Designing a 72-residue minibinder against a cupin domain-containing protein from the Terrabacteria group

The most distinctive residue of this site is an arginine on a strand of the target, a positive charge set among mostly greasy and aromatic neighbours, with a glutamate and a tyrosine close by. The target is a cupin domain-containing protein from the Terrabacteria group; cupins are known for their small β-barrel fold. Every structure and every binding effect described here was computed, not measured, and whether any of these designs really binds is unknown.

Target sequence: MADSVTNQTLYDLTFAESQTERDRRANAKNLIGREDCEPELNRMGTMRWYLHPHLETPSTRALYFHELEVPQGSNSGKLYCQGGIIHFVMAGSGHTVLDGRAHEWEEGDVIAIPIREAGVTYQHFNTGVGPTRMLVCWANLDSAISPEGGVAMEVLEPCPEWQAEHG

Starting minibinder sequence: GESGMEKFLKQFPLEQQLFIAKVIKSELKDDLKKAKKNNDEERIKIVEAKIEEVDRILEKLIKELRDIMYGR

Predicted starting complex, target first:
Amino acid sequence: MADSVTNQTLYDLTFAESQTERDRRANAKNLIGREDCEPELNRMGTMRWYLHPHLETPSTRALYFHELEVPQGSNSGKLYCQGGIIHFVMAGSGHTVLDGRAHEWEEGDVIAIPIREAGVTYQHFNTGVGPTRMLVCWANLDSAISPEGGVAMEVLEPCPEWQAEHG
Amino acid sequence: GESGMEKFLKQFPLEQQLFIAKVIKSELKDDLKKAKKNNDEERIKIVEAKIEEVDRILEKLIKELRDIMYGR
């Protein structure tokens, strides 16, 4: 049988979708340590993902949540976005250039990228000793809720480490 | 006042705060391991204090969750 739901009403499918998500969450991994996360070098820096919609094991898909690591003397990629991205500095010190203005930070600080309809650009610079690490989180916005709130992100300038490997 | 850790966590619903606090603790444990391997006494003290803070936050979150479930 191709699928027993071919004659189901759309109303019934609404309940089936809810049950599928409840079942997934009941079987989701409840503990994710840093060692469980594979590092990836991308246009923003080195990331370790705790929550991402393409990860099956975390309990929620409502958030993007990752560590960002930037080497001493280096910087992140330059990101254009509509904001709503929150950073917590785990280690290191430096500044973030947000729409051309520098904002200093150190270990323990929170960097909140404001929500702006027209967008905002930002880039993190590690001016301290040793690598900087940040926890980075934002909402997984459904494009059906807002045409501007879905995936309105663009890397304007890749980080140096990525650029060196990709020419 | 309020620490940066508390400011960060308060951006999220209570159940997500618990998950995120556990992630912070996992990263701090790695930091402690590295600091001890390097015999960095100043870093050890800083990281131990942060682990104590996140442990207090975890206790508070667990109590709040229990109060929500059973205190009504």

The arginine is R133 of the target, and its neighbours include target residues Y50 and E67. In the starting model, binder residues E27 and D31, both on helix 2, formed salt bridges with it. Around this polar centre the contacts were largely hydrophobic. Binder F8 on helix 1 lay against target I86, H87, F88 and L135, while F19, I20, V23, I24 and L28 on helix 2 covered target I32, Y50, L51, F65, F88 and M90 between them. At one edge, binder R43 and K50 on helix 3 paired with target E107. Each mutant below was compared with the reference, meaning the best design up to that point.

The first mutant combined F12M and Q16N. F12, in the loop between helices 1 and 2, touched target L63 and C137; Q16, at the start of helix 2, touched L63. For the F12->M, Q16->N variant, binding to the target probably improved, and it became the reference. M12 kept C137 but not L63, N16 stayed on L63, and binder F8 gained a contact with C137. These small shifts do not clearly explain the gain, and the two mutations were not separated.

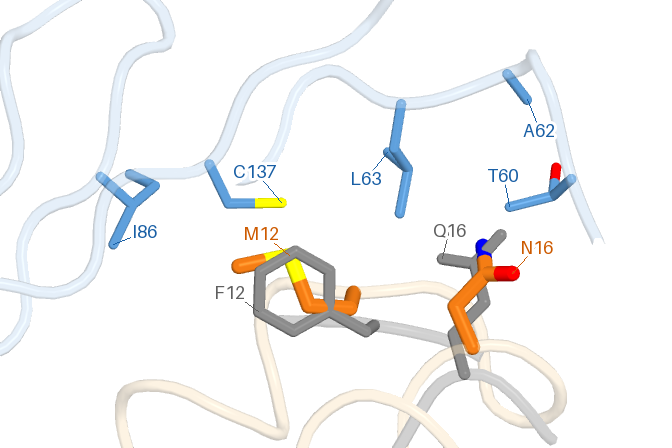
F12->M and Q16->N, with the old side chains in gray, the new ones in orange and target residues T60, A62, L63, I86 and C137 in blue. Throughout, dashed lines are the polar contacts of just the one model drawn; the text goes by what most predictions agree on, which may be fewer bonds.

The next mutant carried M12->L and F19->W. M12 touched target C137, and F19, on helix 2, filled a patch made by target I32, L51 and F65. Applied to this binder, the pair was predicted to be highly detrimental to binding the target, and the reference stayed. L12 reached I86 as well as C137, and W19 added Y50 to its old contacts. Elsewhere, F8 lost C137 and the side chain of S26 lost its hydrogen bond to the backbone of target R34. The larger indole may have disturbed its surroundings, but the leucine could equally have contributed.

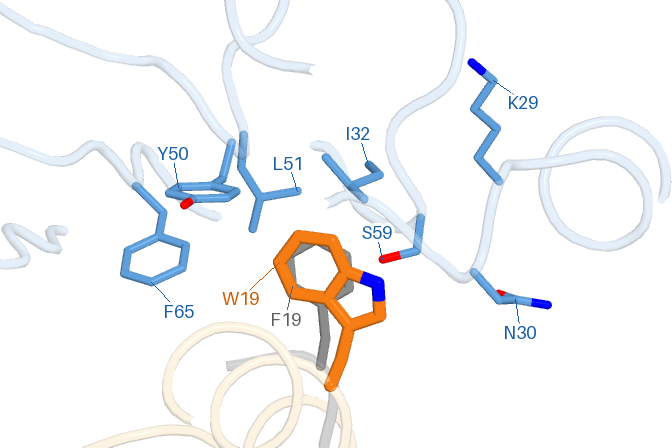
F19->W beside target residues K29, N30, I32, Y50, L51, S59 and F65.

E27->D was then tried alone. E27 made a salt bridge with target R133, hydrogen bonded to Y50 and lay against R34, but it also sat near the like charge of E67. The likely effect of E27->D was that binding got much weaker, so the reference was kept. The model gave no reliable placement for the complex, so there are no new contacts to read. Aspartate has the same charge on a shorter side chain, which suggests that reach matters here as well as charge.

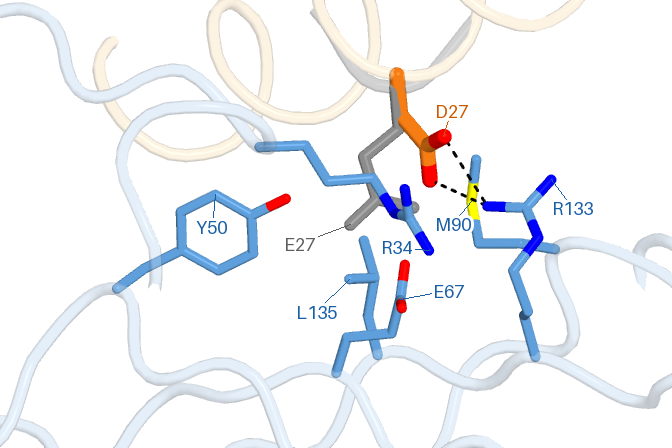
E27->D in the polar centre, near target residues R34, Y50, E67, M90, R133 and L135.

Another mutant placed two tyrosines on helix 2, S26->Y and D30->Y. The side chain of S26 hydrogen bonded to the backbone of target R34, while D30 sat unfavourably near the like-charged E35. The variant was scored against the reference, and its predicted binding was judged worse; neither mutation was carried forward. Y26 lay against target G33, Y30 against R34 and R133, and binder E27 gained a salt bridge with R34 and a contact with L135. The contacts grew in number, so they do not explain the loss.

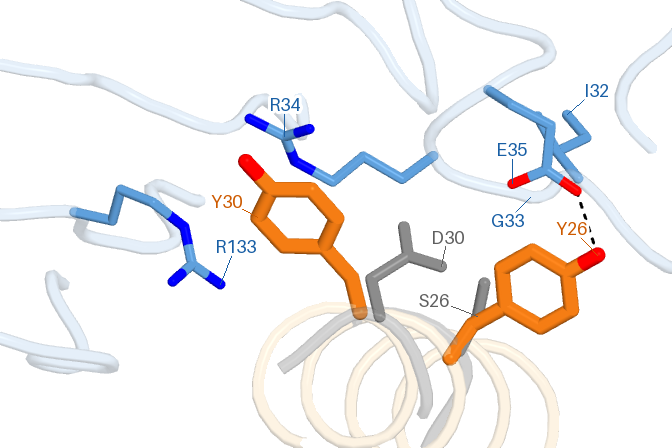
S26->Y and D30->Y near target residues I32, G33, R34, E35 and R133.

L28->A and D31->N came next, both on helix 2. L28 covered target M90, and D31 held a salt bridge with target R133. Computed for L28->A, D31->N: far weaker binding to the target. The reference did not change. No trustworthy arrangement emerged for this mutant. One mutation removed hydrophobic bulk and the other a negative charge facing an arginine; either could plausibly hurt, and the pair does not say which did.

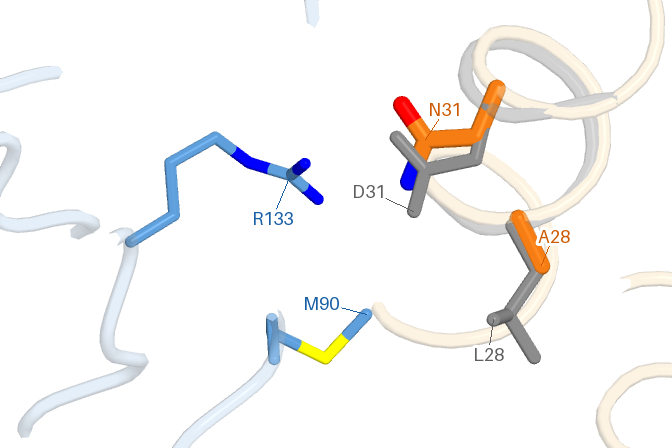
L28->A and D31->N laid onto the earlier design's pose, with target residues M90 and R133.

The following mutant joined V23->L with E27->W. V23, on helix 2, touched target Y50 and F65, and E27 still held its place among R34, Y50, E67 and R133. Applied to this binder, V23->L, E27->W yielded a much looser predicted binder of the target, and the reference stood. Its interface could not be modelled with confidence. Replacing a charged side chain with a bulky, mostly nonpolar one beside R133 is a likely source of trouble, though the leucine cannot be cleared.

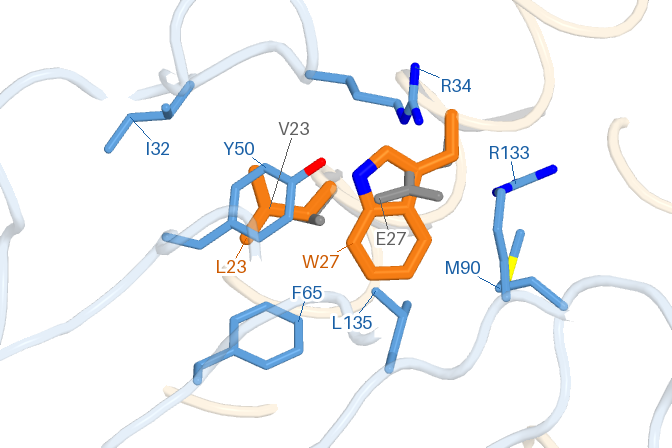
V23->L and E27->W laid onto the earlier design's pose, with target residues I32, R34, Y50, F65, M90, R133 and L135.

F8->W was paired with I20->M. F8, on helix 1, touched target F65, I86, H87, F88, L135 and C137, more target residues than any other binder side chain; I20, on helix 2, touched F65. For this variant, binding to the target probably deteriorated sharply, and the reference was retained. The model did not settle on a dependable interface. Tryptophan is aromatic like phenylalanine but larger, so the pocket around F8 may have no room to spare, although the methionine at 20 remains a possible cause.

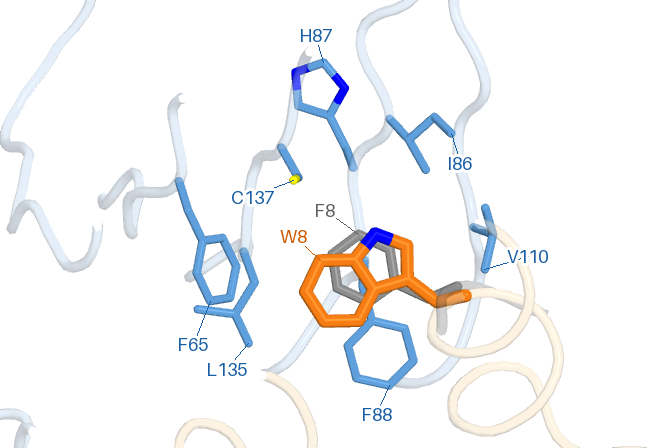
F8->W among target residues F65, I86, H87, F88, V110, L135 and C137.

Position 27 was mutated again, this time as E27->Q alone. The old glutamate still combined a salt bridge to target R133 and a hydrogen bond to Y50 with an awkward closeness to E67. Applied to this binder, E27->Q was predicted to be beneficial for binding the target, and it became the reference. Q27 hydrogen bonded to Y50, E67 and R133, while S26 lost its hydrogen bond to the backbone of R34. The likely reason is that a neutral amide of similar size removed the repulsion with E67 and could still hydrogen bond to all three neighbours.

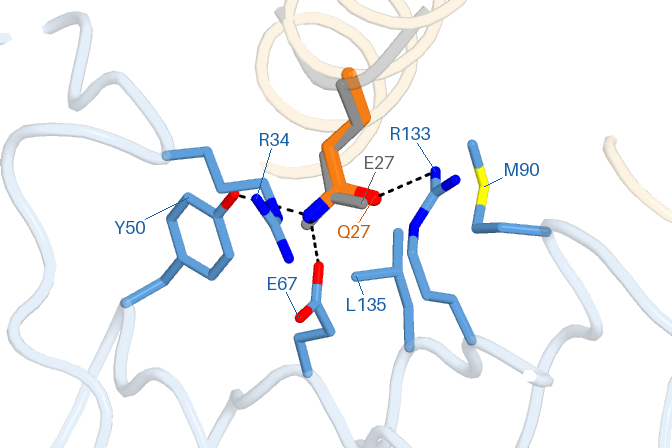
E27->Q in the polar centre, near target residues R34, Y50, E67, M90, R133 and L135.

N16->M returned to the start of helix 2, where N16 touched target L63. The likely effect of N16->M was that binding got weaker, and asparagine was kept. M16 still met L63 and added T60. The extra contact did not bring a predicted benefit, and the contacts do not say why.

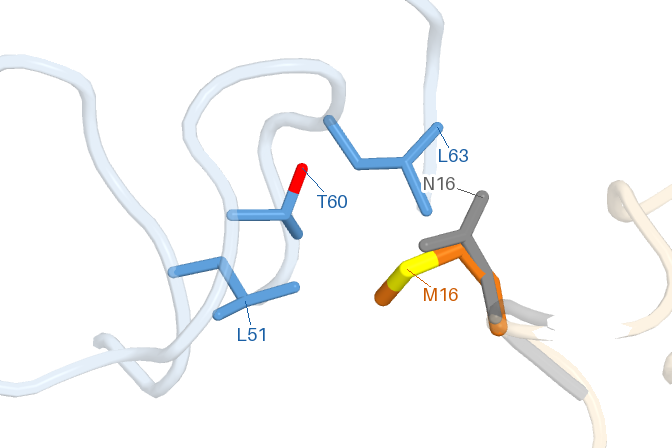
N16->M near target residues L51, T60 and L63.

F8->M was combined with D31->I. F8 lay against target I86, H87, F88, L135 and C137, and D31 held its salt bridge with R133. The variant was scored against the reference, and its predicted binding was judged far worse; the reference was unchanged. No new contacts could be assigned with any certainty. The mutant lost an aromatic ring and a negative charge at once, and either loss fits the result.

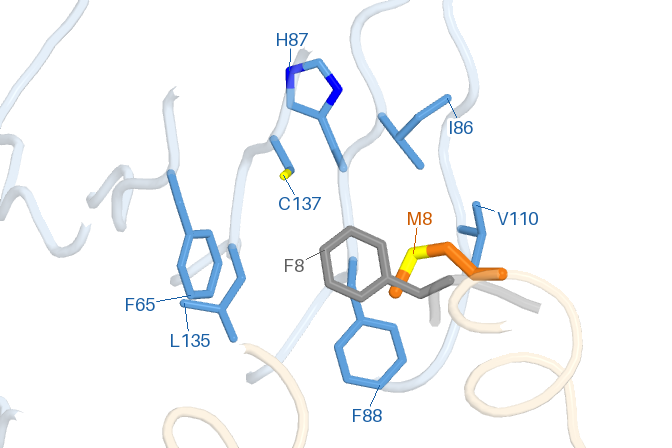
F8->M laid onto the earlier design's pose, with target residues F65, I86, H87, F88, V110, L135 and C137.

F8->V tested that helix 1 position by itself, starting from the same five target contacts. Computed for F8->V: far weaker binding to the target. The phenylalanine was kept. The valine mutant had no dependable modelled interface. Here the effect belongs to position 8 alone, and the likely reason is that valine is too small, and lacks the ring, to fill the space between these target residues.

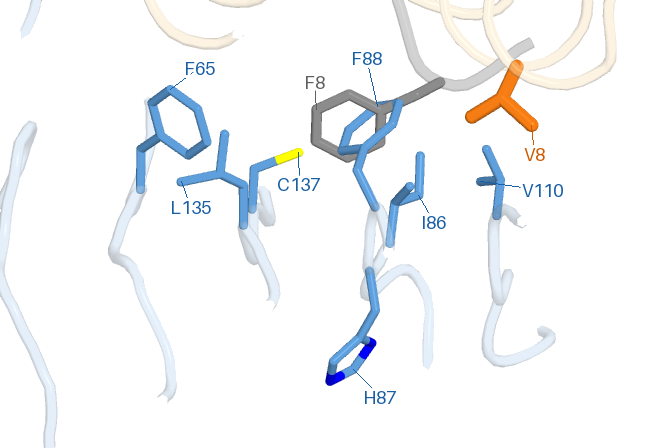
F8->V among target residues F65, I86, H87, F88, V110, L135 and C137.

I20->V was also a single mutation. I20 touched target F65. Applied to this binder, I20->V yielded a predicted binder of the target equivalent to the reference, which was left as it was. V20 still lay against F65, though M12 lost its contact with C137. Isoleucine and valine are both branched and greasy, differing by one carbon, so this position probably tolerates that small loss of size.

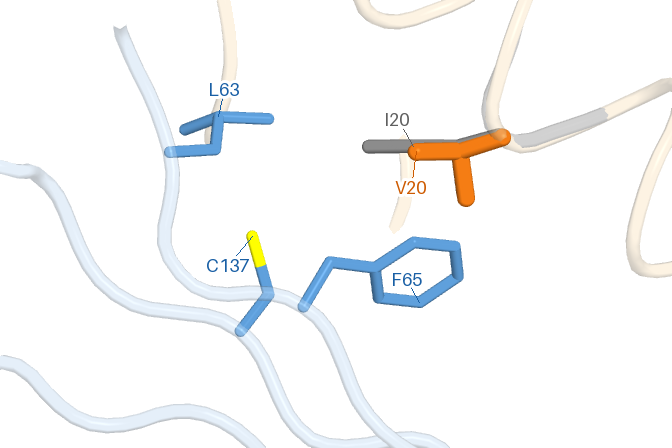
I20->V near target residues L63, F65 and C137.

The next mutant held G4->T and V23->D. G4, on helix 1, only grazed target F88, G108 and V110, while V23 touched Y50 and F65. For the G4->T, V23->D variant, binding to the target probably deteriorated badly, and neither mutation was adopted. The complex could not be placed reliably. A charged aspartate facing the aromatic ring of F65 is the more obvious suspect, but the threonine was not tested separately.

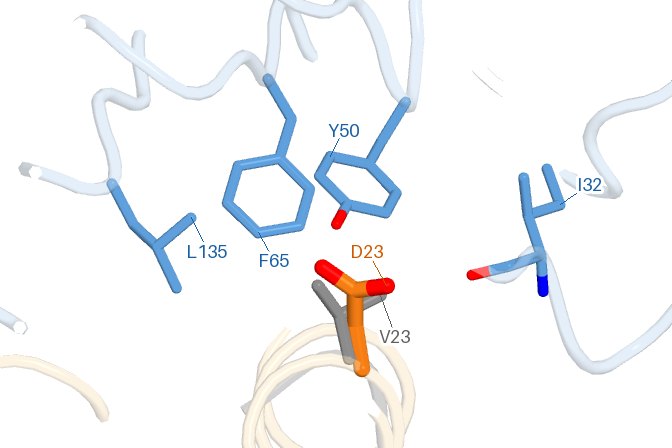
V23->D laid onto the earlier design's pose, with target residues I32, Y50, F65 and L135.

Q27->W put tryptophan at position 27 with no companion. Q27 hydrogen bonded to target Y50, E67 and R133. Applied to this binder, Q27->W was predicted to be strongly detrimental to binding the target, and glutamine stayed in the reference. W27 kept a hydrogen bond to E67 and lay against M90 and R133, but the bonds to Y50 and R133 were gone, and binder D31 lost its salt bridge with R133. The bulky ring probably cost more in polar pairing than it returned in contact.

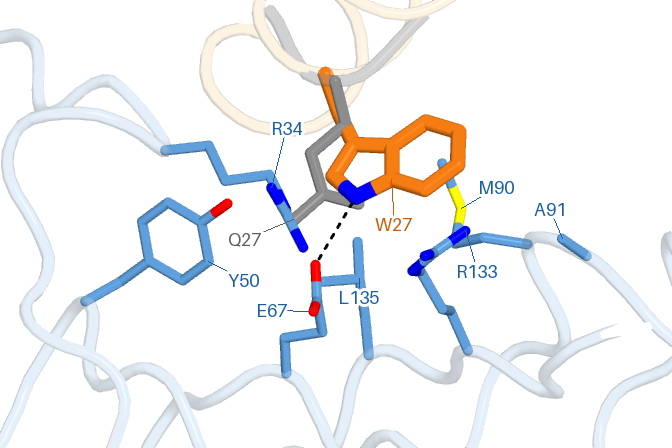
Q27->W near target residues R34, Y50, E67, M90, A91, R133 and L135.

K22->V and D31->E were introduced together on helix 2. K22 only brushed target N30 and L31; D31 made its salt bridge with R133. The likely effect of K22->V, D31->E was that binding got much weaker, so the reference remained. The model offered no firm contacts. Glutamate keeps the charge but is longer, so the space near R133 may favor the shorter acid; the change at 22 keeps that uncertain.

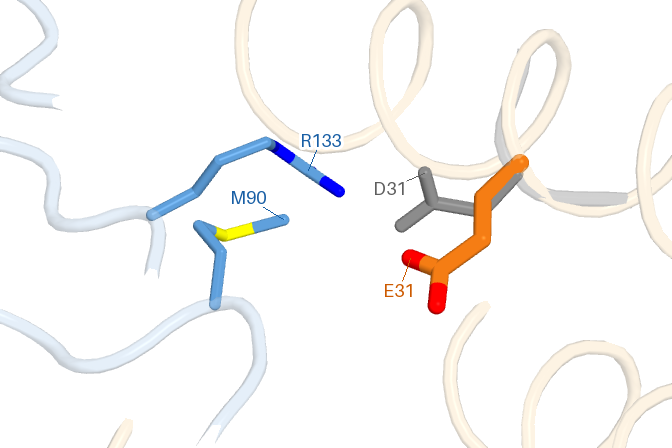
D31->E laid onto the earlier design's pose, with target residues M90 and R133.

K7->F and Y70->F came next. K7, on helix 1, made only a glancing contact with target V110, and Y70, on helix 3, had no lasting contact with the target. The variant was scored against the reference, and its predicted binding was judged better; it became the new reference. F7 lay against V110, F70 still touched nothing on the target, and F19 gained Y50 while K22 and V23 gained I32. A greasy ring suits V110 better than a charged lysine, a likely reason, though the share of Y70->F is unknown.

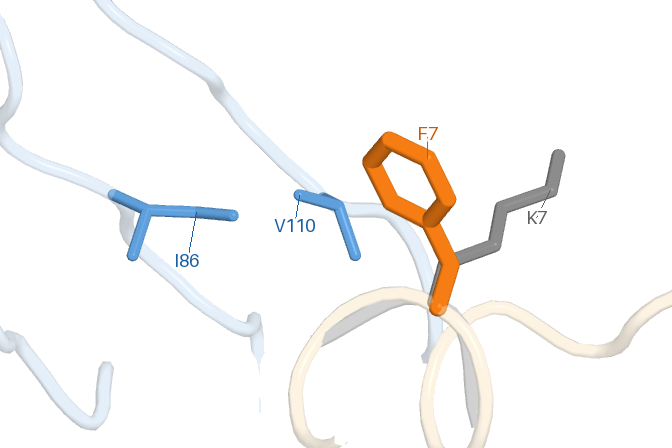
K7->F near target residues I86 and V110.

M5->L was joined with R43->G. M5, on helix 1, touched target F88, and R43, on helix 3, formed a salt bridge with target E107. Computed for M5->L, R43->G: far weaker binding to the target. Both mutations were dropped. L5 still met F88, whereas G43 made no lasting contact. F8 lost C137, F19 lost Y50 and K22 lost I32, while I24 gained L135 and Q27 gained R34. Losing the positive charge opposite E107 is a plausible cause, but the leucine was not ruled out.

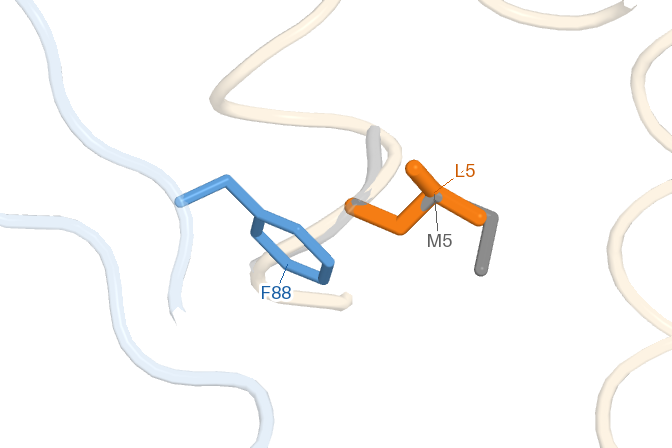
M5->L near target residue F88.

I24->V trimmed a helix 2 residue that touched target M90. Applied to this binder, I24->V yielded a looser predicted binder of the target, and isoleucine was kept. V24 only skimmed M90 and L135, and F8, F19 and K22 lost their contacts with C137, Y50 and I32 respectively. The smaller side chain probably filled the space less well.

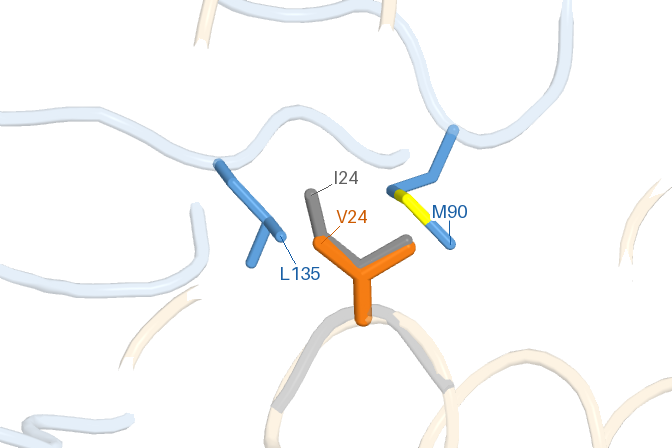
I24->V near target residues M90 and L135.

The best design overall was therefore the K7->F, Y70->F mutant, which also carried F12->M, Q16->N and E27->Q. Its binding was predicted to be far better than that of the starting design, with a confidently modelled interface.

Best design sequence: GESGMEFFLKQMPLENQLFIAKVIKSQLKDDLKKAKKNNDEERIKIVEAKIEEVDRILEKLIKELRDIMFGR

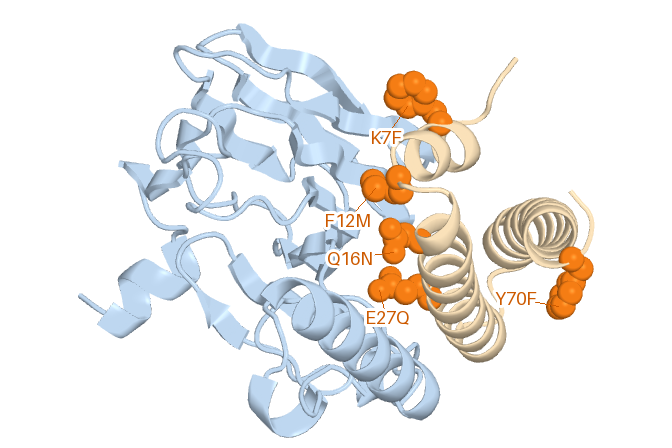
The whole complex of the best design, with the target in pale blue, the binder in pale orange and the side chains that differ from the start shown as orange spheres.

What this target wants, as far as the predictions go, is a greasy helical surface with a precise polar centre. Position 8 of the binder carries much of it. The predictions favor phenylalanine there, against target I86, H87, F88, L135 and C137; valine alone was far worse, and tryptophan and methionine failed in company. Position 27 should be neutral, polar and long enough to hydrogen bond with Y50, E67 and R133. Glutamine was favored over glutamate, while aspartate and tryptophan were each far worse alone.

Position 31 is best left as aspartate, facing R133. Asparagine, isoleucine and glutamate all coincided with large predicted losses, though always beside another mutation. Along helix 2, the predictions favor keeping isoleucine at 24 against M90, while 20 accepts isoleucine or valine against F65. Phenylalanine at 19, valine at 23 and leucine at 28 also look worth keeping, but their replacements were tested only in pairs. Asparagine at 16 was favored over methionine, even though methionine touched more of the target.

At the edges, phenylalanine at 7 is a reasonable choice against V110, and arginine at 43 against E107, both with the doubt that comes from paired mutations. K50 also pairs with E107 and was never varied. The main things to avoid are bulky rings at 27, a shortened side chain at 8 or 27, and judging a mutation by its number of contacts alone: the tyrosines at 26 and 30 and the methionine at 16 all gained contacts and were still predicted to bind less well.